The surface this nanobody covers on the Parasutterella phage tail assembly protein has two parts: a helical face, where methionines, an isoleucine and a proline lie among polar and charged residues, and a neighbouring hairpin carrying a phenylalanine and several glutamates.

Target sequence: MQLTVPVKFGEEEITELKFKKPSGRQIRETGFPFSLEAEGAMAMKAALCMKYISMCASIPMSVVEKLDPVDLVAASGEVCSFFGTREQDSSSTARSNS

Starting nanobody: QVQLQESGGGLVQAGGSLRLSCAASGTISSETIPGWYRQAPGKERELVAGIISASTPAYADSVKSRFTISRDNAKNTVYLQMNSLKPEDTAVYYCAAQDLSRGPREYWGQGTQVTVSS

Co-folded model of the target and the binder:
Amino acid sequence: MQLTVPVKFGEEEITELKFKKPSGRQIRETGFPFSLEAEGAMAMKAALCMKYISMCASIPMSVVEKLDPVDLVAASGEVCSFFGTREQDSSSTARSNS
Amino acid sequence: QVQLQESGGGLVQAGGSLRLSCAASGTISSETIPGWYRQAPGKERELVAGIISASTPAYADSVKSRFTISRDNAKNTVYLQMNSLKPEDTAVYYCAAQDLSRGPREYWGQGTQVTVSS
């Protein structure tokens, strides 16, 4: 995921985040990054999403806390996608890959 | 529990060098983000150096080119080589580690004093 606003850690400029799936242990220790709302809506829990961004992108929490709000929402969506949809299995696109 | 212990601090004259060591005890994961921080009296704790994403070192502007962070995974130890020391580098230096394997968990050492005399 490319950042719209790069973040500094010391003099190093972070311009992208690369996400990996969280482990079962990470999920057990952290909890799910969302709650189920009335009518089945899913509400992202910002504090937990930020923990998952740190774990899944291998960056310090201090970097996560400096993300632009737009990038924070996008990254939260990325980590929450590991829990909800298997669209990647059905081809992240109704693309005619066969 | 992980415990961090700093060593190598002390009194040094301006222009001198010190090497700080941070030894970890207990079980740590390979998904740990190590860093060195410092706090001068009356100031906030600030990042000095850290190792992030795929072993990329990062430094505060004030220590760039003078300080070098390194890691010895076999010894479970992180180092801070401090060269060309200045009086403004006088602070308590803390080793920190953020363990990402179990939810982000932050561990801190007790700190080691570095005093740079002019």

Every structure and binding change here is a computational prediction, not an observation. Numbering is sequential along each chain rather than by an antibody scheme, and mutations are always in the binder. Each trial modifies the template, meaning the best design so far.

Trial 1 is S101N/G103H, and predicted binding strength is far lower than for the starting template. Both original CDR3 residues only graze the target, S101 at target R25 and Q26, and G103 at target Q26, T30 and M55. The variant has no reliable bound pose. Larger side chains may crowd or reshape the loop, but either mutation could be responsible.

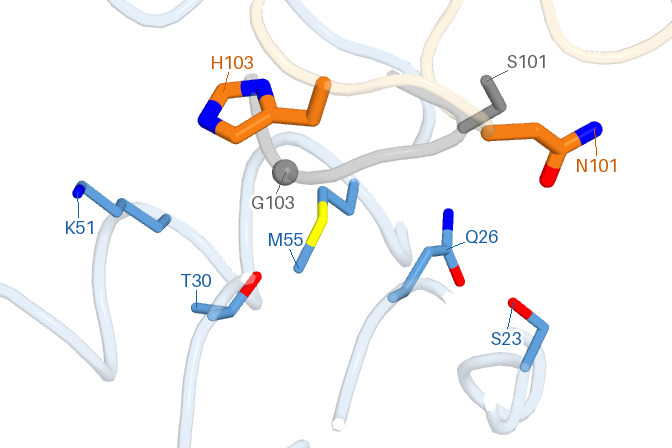
S101N/G103H near target Q26, T30 and M55, with old side chains gray, new ones orange and target residues blue. These views use one predicted model apiece and draw its polar contacts as dashes; the text counts only contacts that most of the models share.

In trial 2, I33L/A54F is predicted to make the nanobody a tighter binder. In CDR1, L33 keeps the isoleucine's packing against target I59 and P60 and adds S58. In CDR2, A54 has no lasting contact, whereas F54 lies against target K20, A57 and S58. The backbones of binder S53 and F54 also gain hydrogen bonds to target S58.

The ring plausibly fills unused space and settles the loop, though the credit belongs to the pair. Binder K64 loses its salt bridge to target E11, and binder Q98 its packing against target M61. This variant becomes the template.

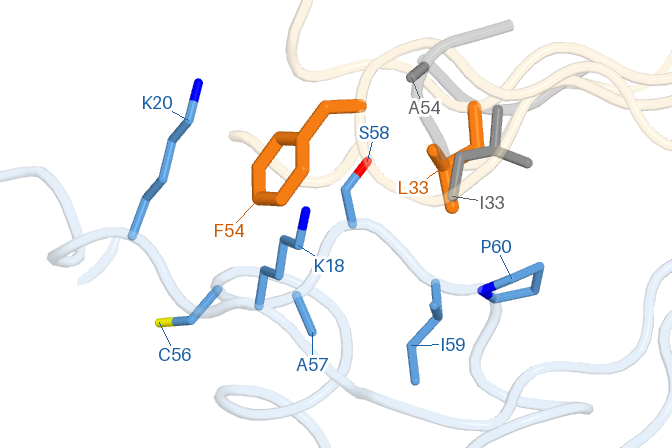
I33L/A54F beside target K20, A57, S58, I59 and P60.

Trial 3, Y59H/S101R, has a detrimental expected effect on affinity. H59 in CDR2 retains the tyrosine's main-chain hydrogen bond with target E11. R101, however, puts a positive charge near target R25 where there was a neutral serine, so repulsion is a reasonable suspect.

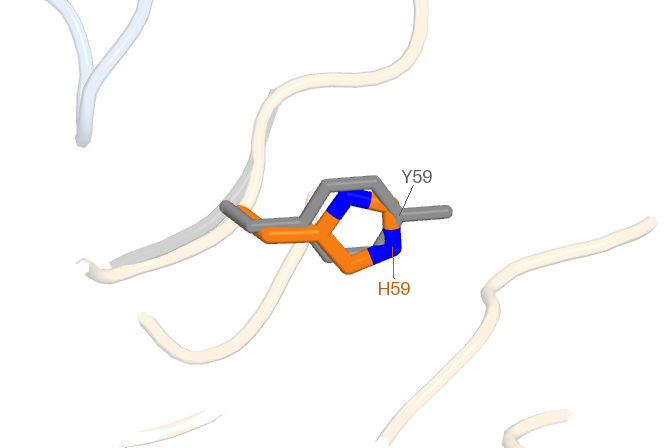
Y59H, with no target residue near enough to draw.

For A58F/P104I, trial 4, computed binding strength falls far below the template's. Binder A58 in CDR2 sits against target F9 and E12, and binder P104 in CDR3 against target K51, M55 and M61. Both parts of the interface receive extra bulk, but with no dependable pose the cause stays open.

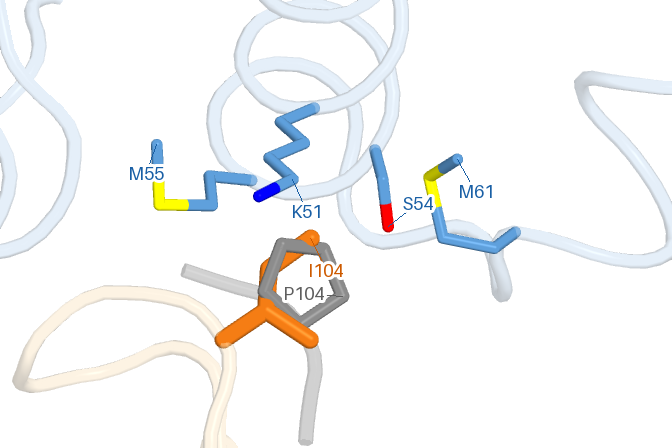
P104I among target K51, S54, M55 and M61.

Trial 5, S101G/P104I, is predicted to leave binding about level, so the template stays. I104 covers the same target residues as proline, and G101, like serine, only brushes the surface. Binder T56 gains packing with target E12, while binder R102 loses it with target E29. Isoleucine thus looks acceptable at 104, which points toward A58F as the problem in trial 4, perhaps for lack of room.

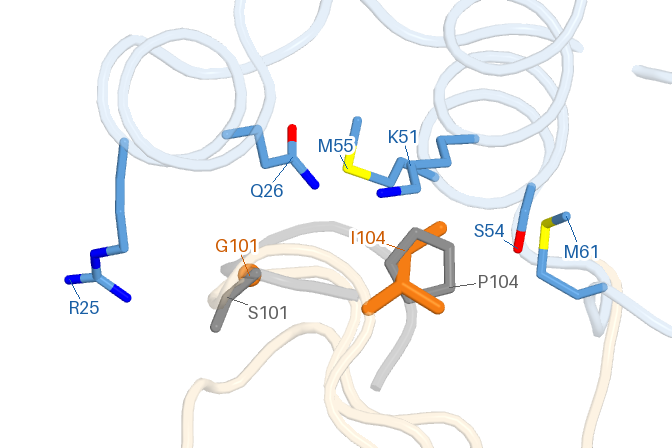
S101G/P104I with target R25, Q26, K51, M55 and M61.

The expected effect of Y59F/P104G on affinity, in trial 6, is detrimental. F59 preserves the backbone bond to target E11, but G104 gives up all the proline's packing. Hydrogen bonds from binder Q98 to target M61 and binder L100 to target Q26 also go, although binder E31 gains a salt bridge with target R25. Glycine probably leaves the methionines less covered and CDR3 more flexible.

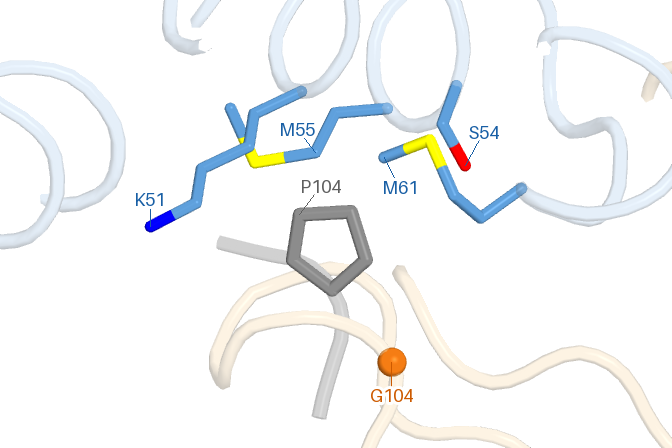
P104G facing target K51, S54, M55 and M61.

Trial 7 is L33R/S101D, whose modelled binding is much weaker than the template's. No convincing pose emerges. Arginine would put a charge where leucine meets the nonpolar target I59 and P60, a plausible penalty. Aspartate near target R25 looks complementary on paper, but its own effect cannot be separated out.

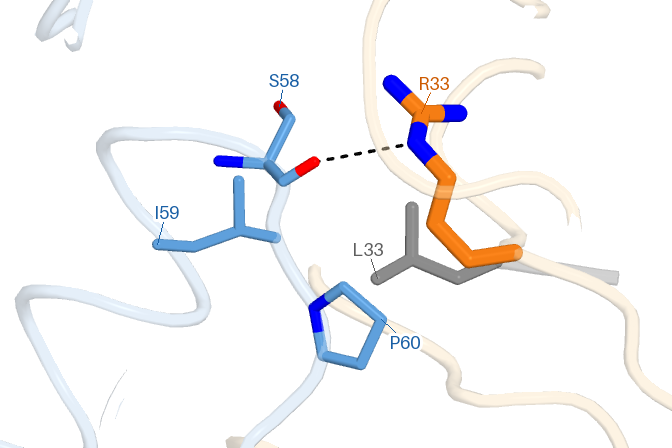
L33R next to target S58, I59 and P60.

In trial 8, F54L/A58N is predicted to give a far looser binder. L54 keeps none of the phenylalanine's contacts with target K20, A57 and S58, and binder S53 loses its backbone bond to target S58. N58 still touches target F9 and now hydrogen bonds to target E12. The visible damage centres on binder position 54, suggesting that hydrophobicity without the ring's shape is insufficient.

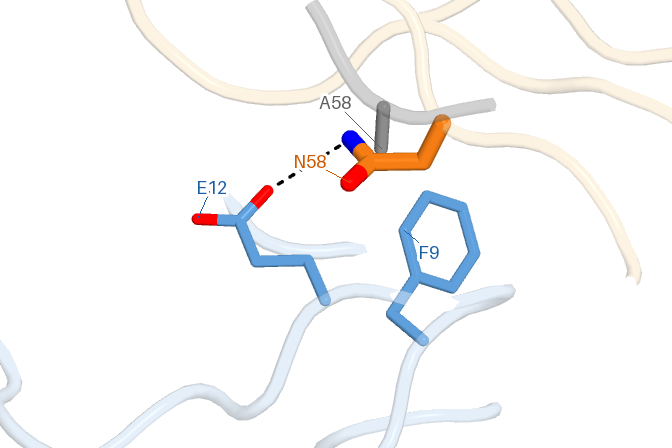
A58N beside target F9 and E12.

Trial 9, S53T/F54K, is expected to be strongly detrimental to affinity. T53 merely skims target S58, where serine forms a backbone hydrogen bond, and K54 finds no stable partner. Lysine lacks the flat packing face and may be repelled by target K20. Binder L100 also leaves target M55, and a salt bridge gained between binder R102 and target E29 does not compensate.

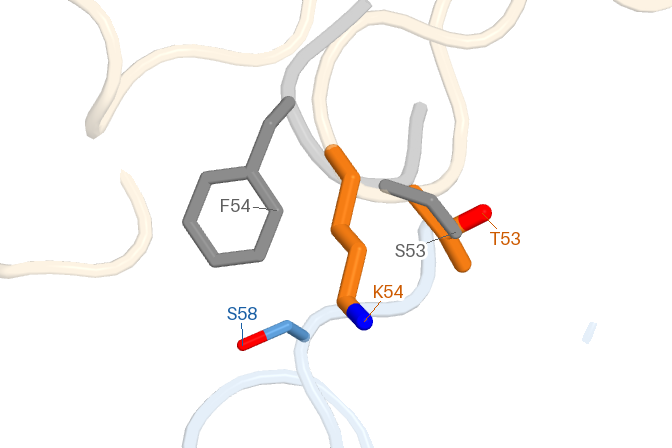
S53T/F54K at target S58, with the old binder overlaid on the new pose.

With S55D/Q98I, trial 10, predicted binding strength is higher than the template's. Neither serine nor aspartate at binder position 55 holds a target contact. In CDR3, I98 keeps the packing against target P60 but gives up glutamine's hydrogen bond to the target M61 backbone, while binder F54 now reaches target K18 too.

A nonpolar side chain may suit the proline better, and aspartate may benefit from target lysines at a distance, but neither mutation is tested alone. Both join I33L/A54F in the template.

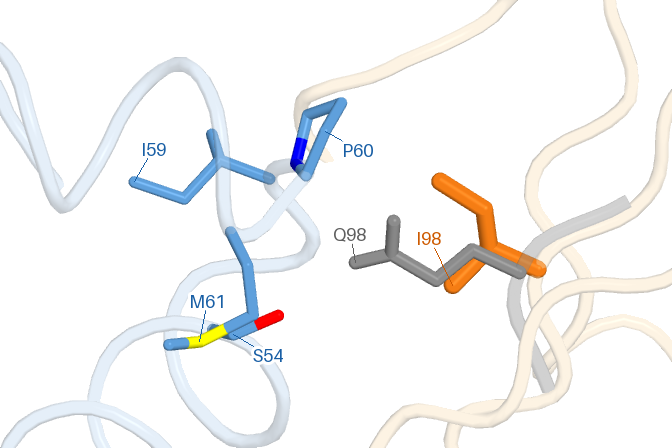
Q98I among target S54, I59, P60 and M61.

Trial 11, S101G/G103S, makes for a much looser binder in the prediction. The original residues make only glancing contacts, yet the variant cannot be placed with confidence. Since S101G is tolerated in trial 5, suspicion falls on losing G103, which may permit a backbone bend that other residues resist.

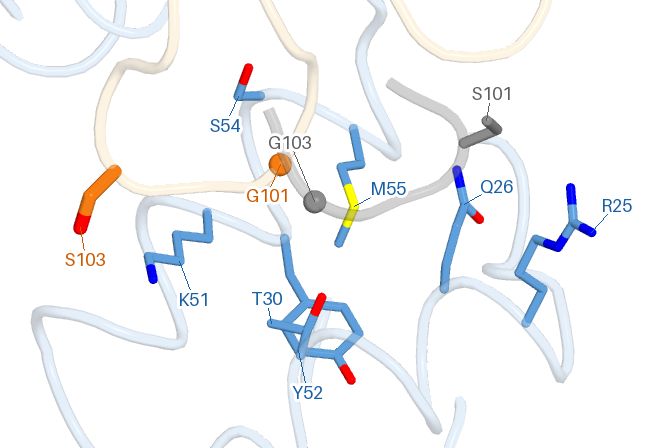
S101G/G103S overlaid on the earlier design's pose, near target R25, Q26, T30 and M55.

In trial 12, the expected effect of L33I/I98Q on affinity is detrimental. These reversions keep the same partners, target S58, I59 and P60 for I33 and target P60 for Q98, although binder F54 loses target K18. At least one of L33 and I98 seems useful, but the contacts say little about why.

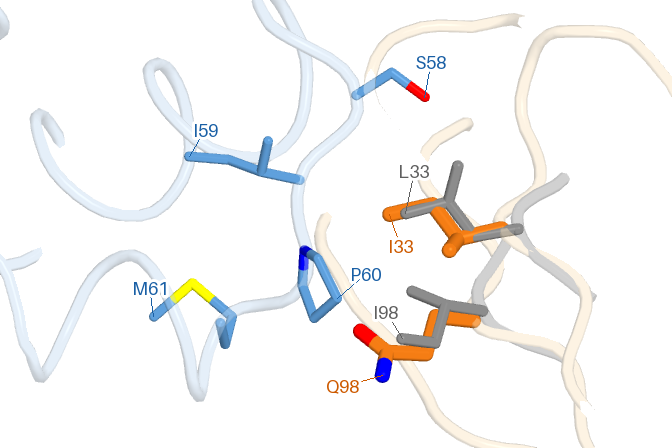
L33I/I98Q around target S58, I59, P60 and M61.

Trial 13 is S53G/G103P, with computed binding far weaker than the template's. G53 keeps the backbone bond to target S58, while P103 loses glycine's faint contacts. Binder L33 comes off target I59, binder I98 comes off target P60, and binder F54 loses its hydrogen bond to target S58. Altered backbone flexibility may shift the loops, and new salt bridges to target R25 and K18 do not rescue them.

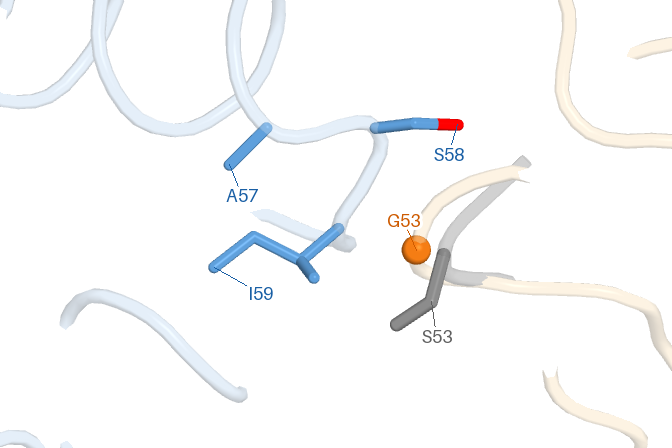
S53G alongside target A57, S58 and I59.

L33I/S101G, trial 14, is predicted to loosen binding greatly. I33 retains the leucine's partners, but the light contacts of binder residue 101 move from target R25 and Q26 to target K51, S54 and M55. Binder L100 loses its bond to target Q26, and binder P104 and K64 lose packing with target K51 and E11, respectively. CDR3 appears to shift, so tolerance of S101G may depend on the surrounding sequence.

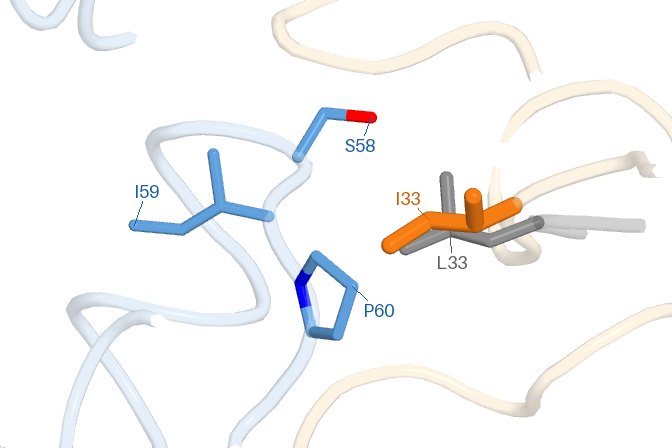
L33I against target S58, I59 and P60.

For trial 15, Y59W/L100M, the expected effect on affinity is a large loss. W59 keeps the backbone bond to target E11, and M100 keeps the leucine's contacts with target Q26, M55 and S58 while adding target S54. Only the packing of binder F54 against target K18 disappears, so the contacts do not explain a drop this big.

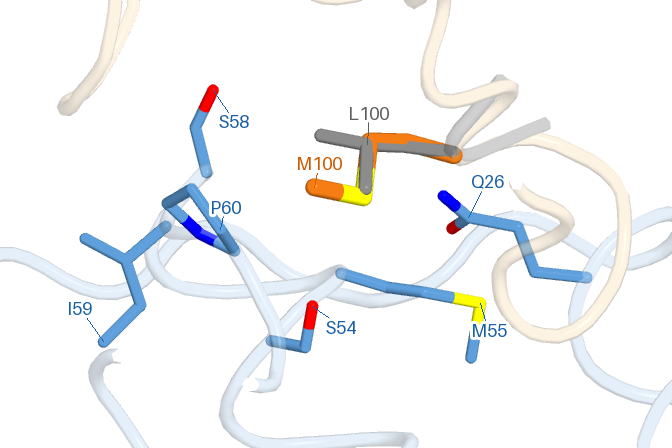
L100M with target Q26, S54, M55 and S58.

In trial 16, modelled binding strength for S53I/L100R is far below the template's. There is no trustworthy pose to inspect. A branched isoleucine might hinder the close backbone approach to target S58, and arginine might fit poorly where leucine rests against target M55.

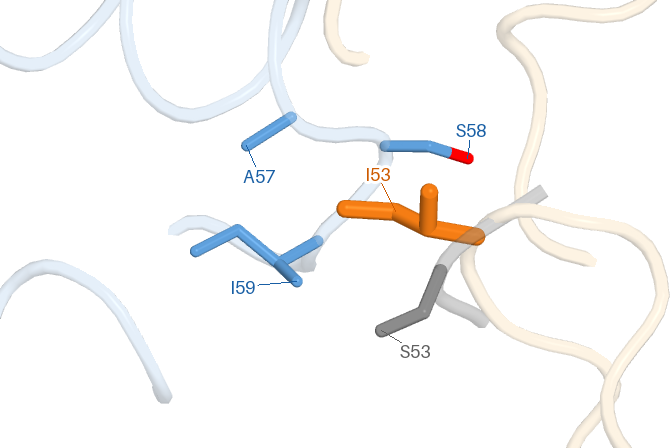
S53I overlaid on the earlier design's pose, beside target A57, S58 and I59.

Trial 17, L100T/P104V, is predicted to yield a far looser binder. T100 holds on to target Q26 and M55 but loses S58, while V104 retains target K51 and loses M55 and M61. Together they seem to cover the helical face too thinly.

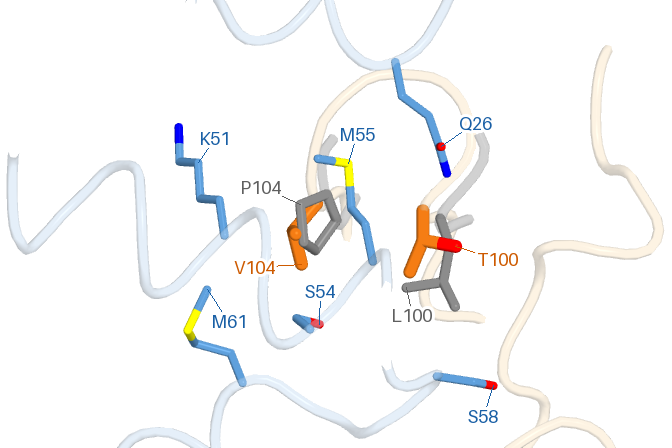
L100T/P104V near target Q26, K51, M55, S58 and M61.

The best design overall is the trial 10 template, I33L/A54F/S55D/Q98I. It is predicted to bind far better than the starting nanobody, with moderate confidence in the modelled interface.

Final sequence: QVQLQESGGGLVQAGGSLRLSCAASGTISSETLPGWYRQAPGKERELVAGIISFDTPAYADSVKSRFTISRDNAKNTVYLQMNSLKPEDTAVYYCAAIDLSRGPREYWGQGTQVTVSS

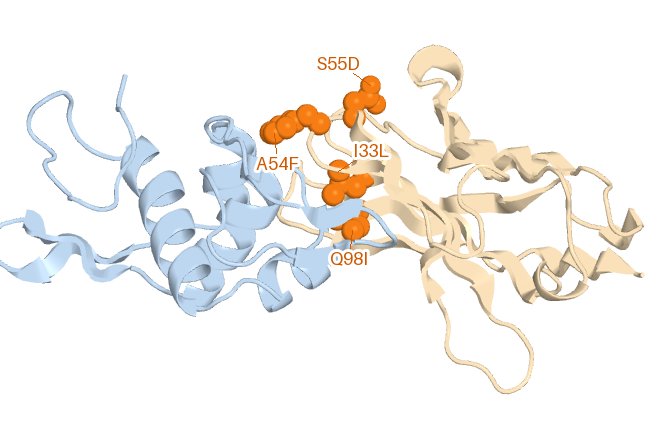
The whole final complex, with the target pale blue, the binder pale orange and side chains that differ from the start as orange spheres.

What the predictions favor on this target is well-fitted nonpolar packing supported by backbone hydrogen bonds. Around target S58, I59 and P60, that means an aromatic F54 and aliphatic L33 and I98 in the binder, with S53 pairing through its backbone. Binder D55 comes along without a clear role. Over the target methionines, the binder does best with leucine at 100 and proline, or possibly isoleucine, at 104. At the hairpin, binder L47, I52 and a small A58 meet target F9, while binder K64 and the Y59 backbone hold target E11.

Because the mutations come in pairs, the warnings are inferences. The predictions disfavor positive charge at binder positions 33, 54, 100 and 101, bulk at 58, loss of the ring at 54, and replacement of G103. Extra salt bridges at the rim do not make up for lost central packing in any of these variants.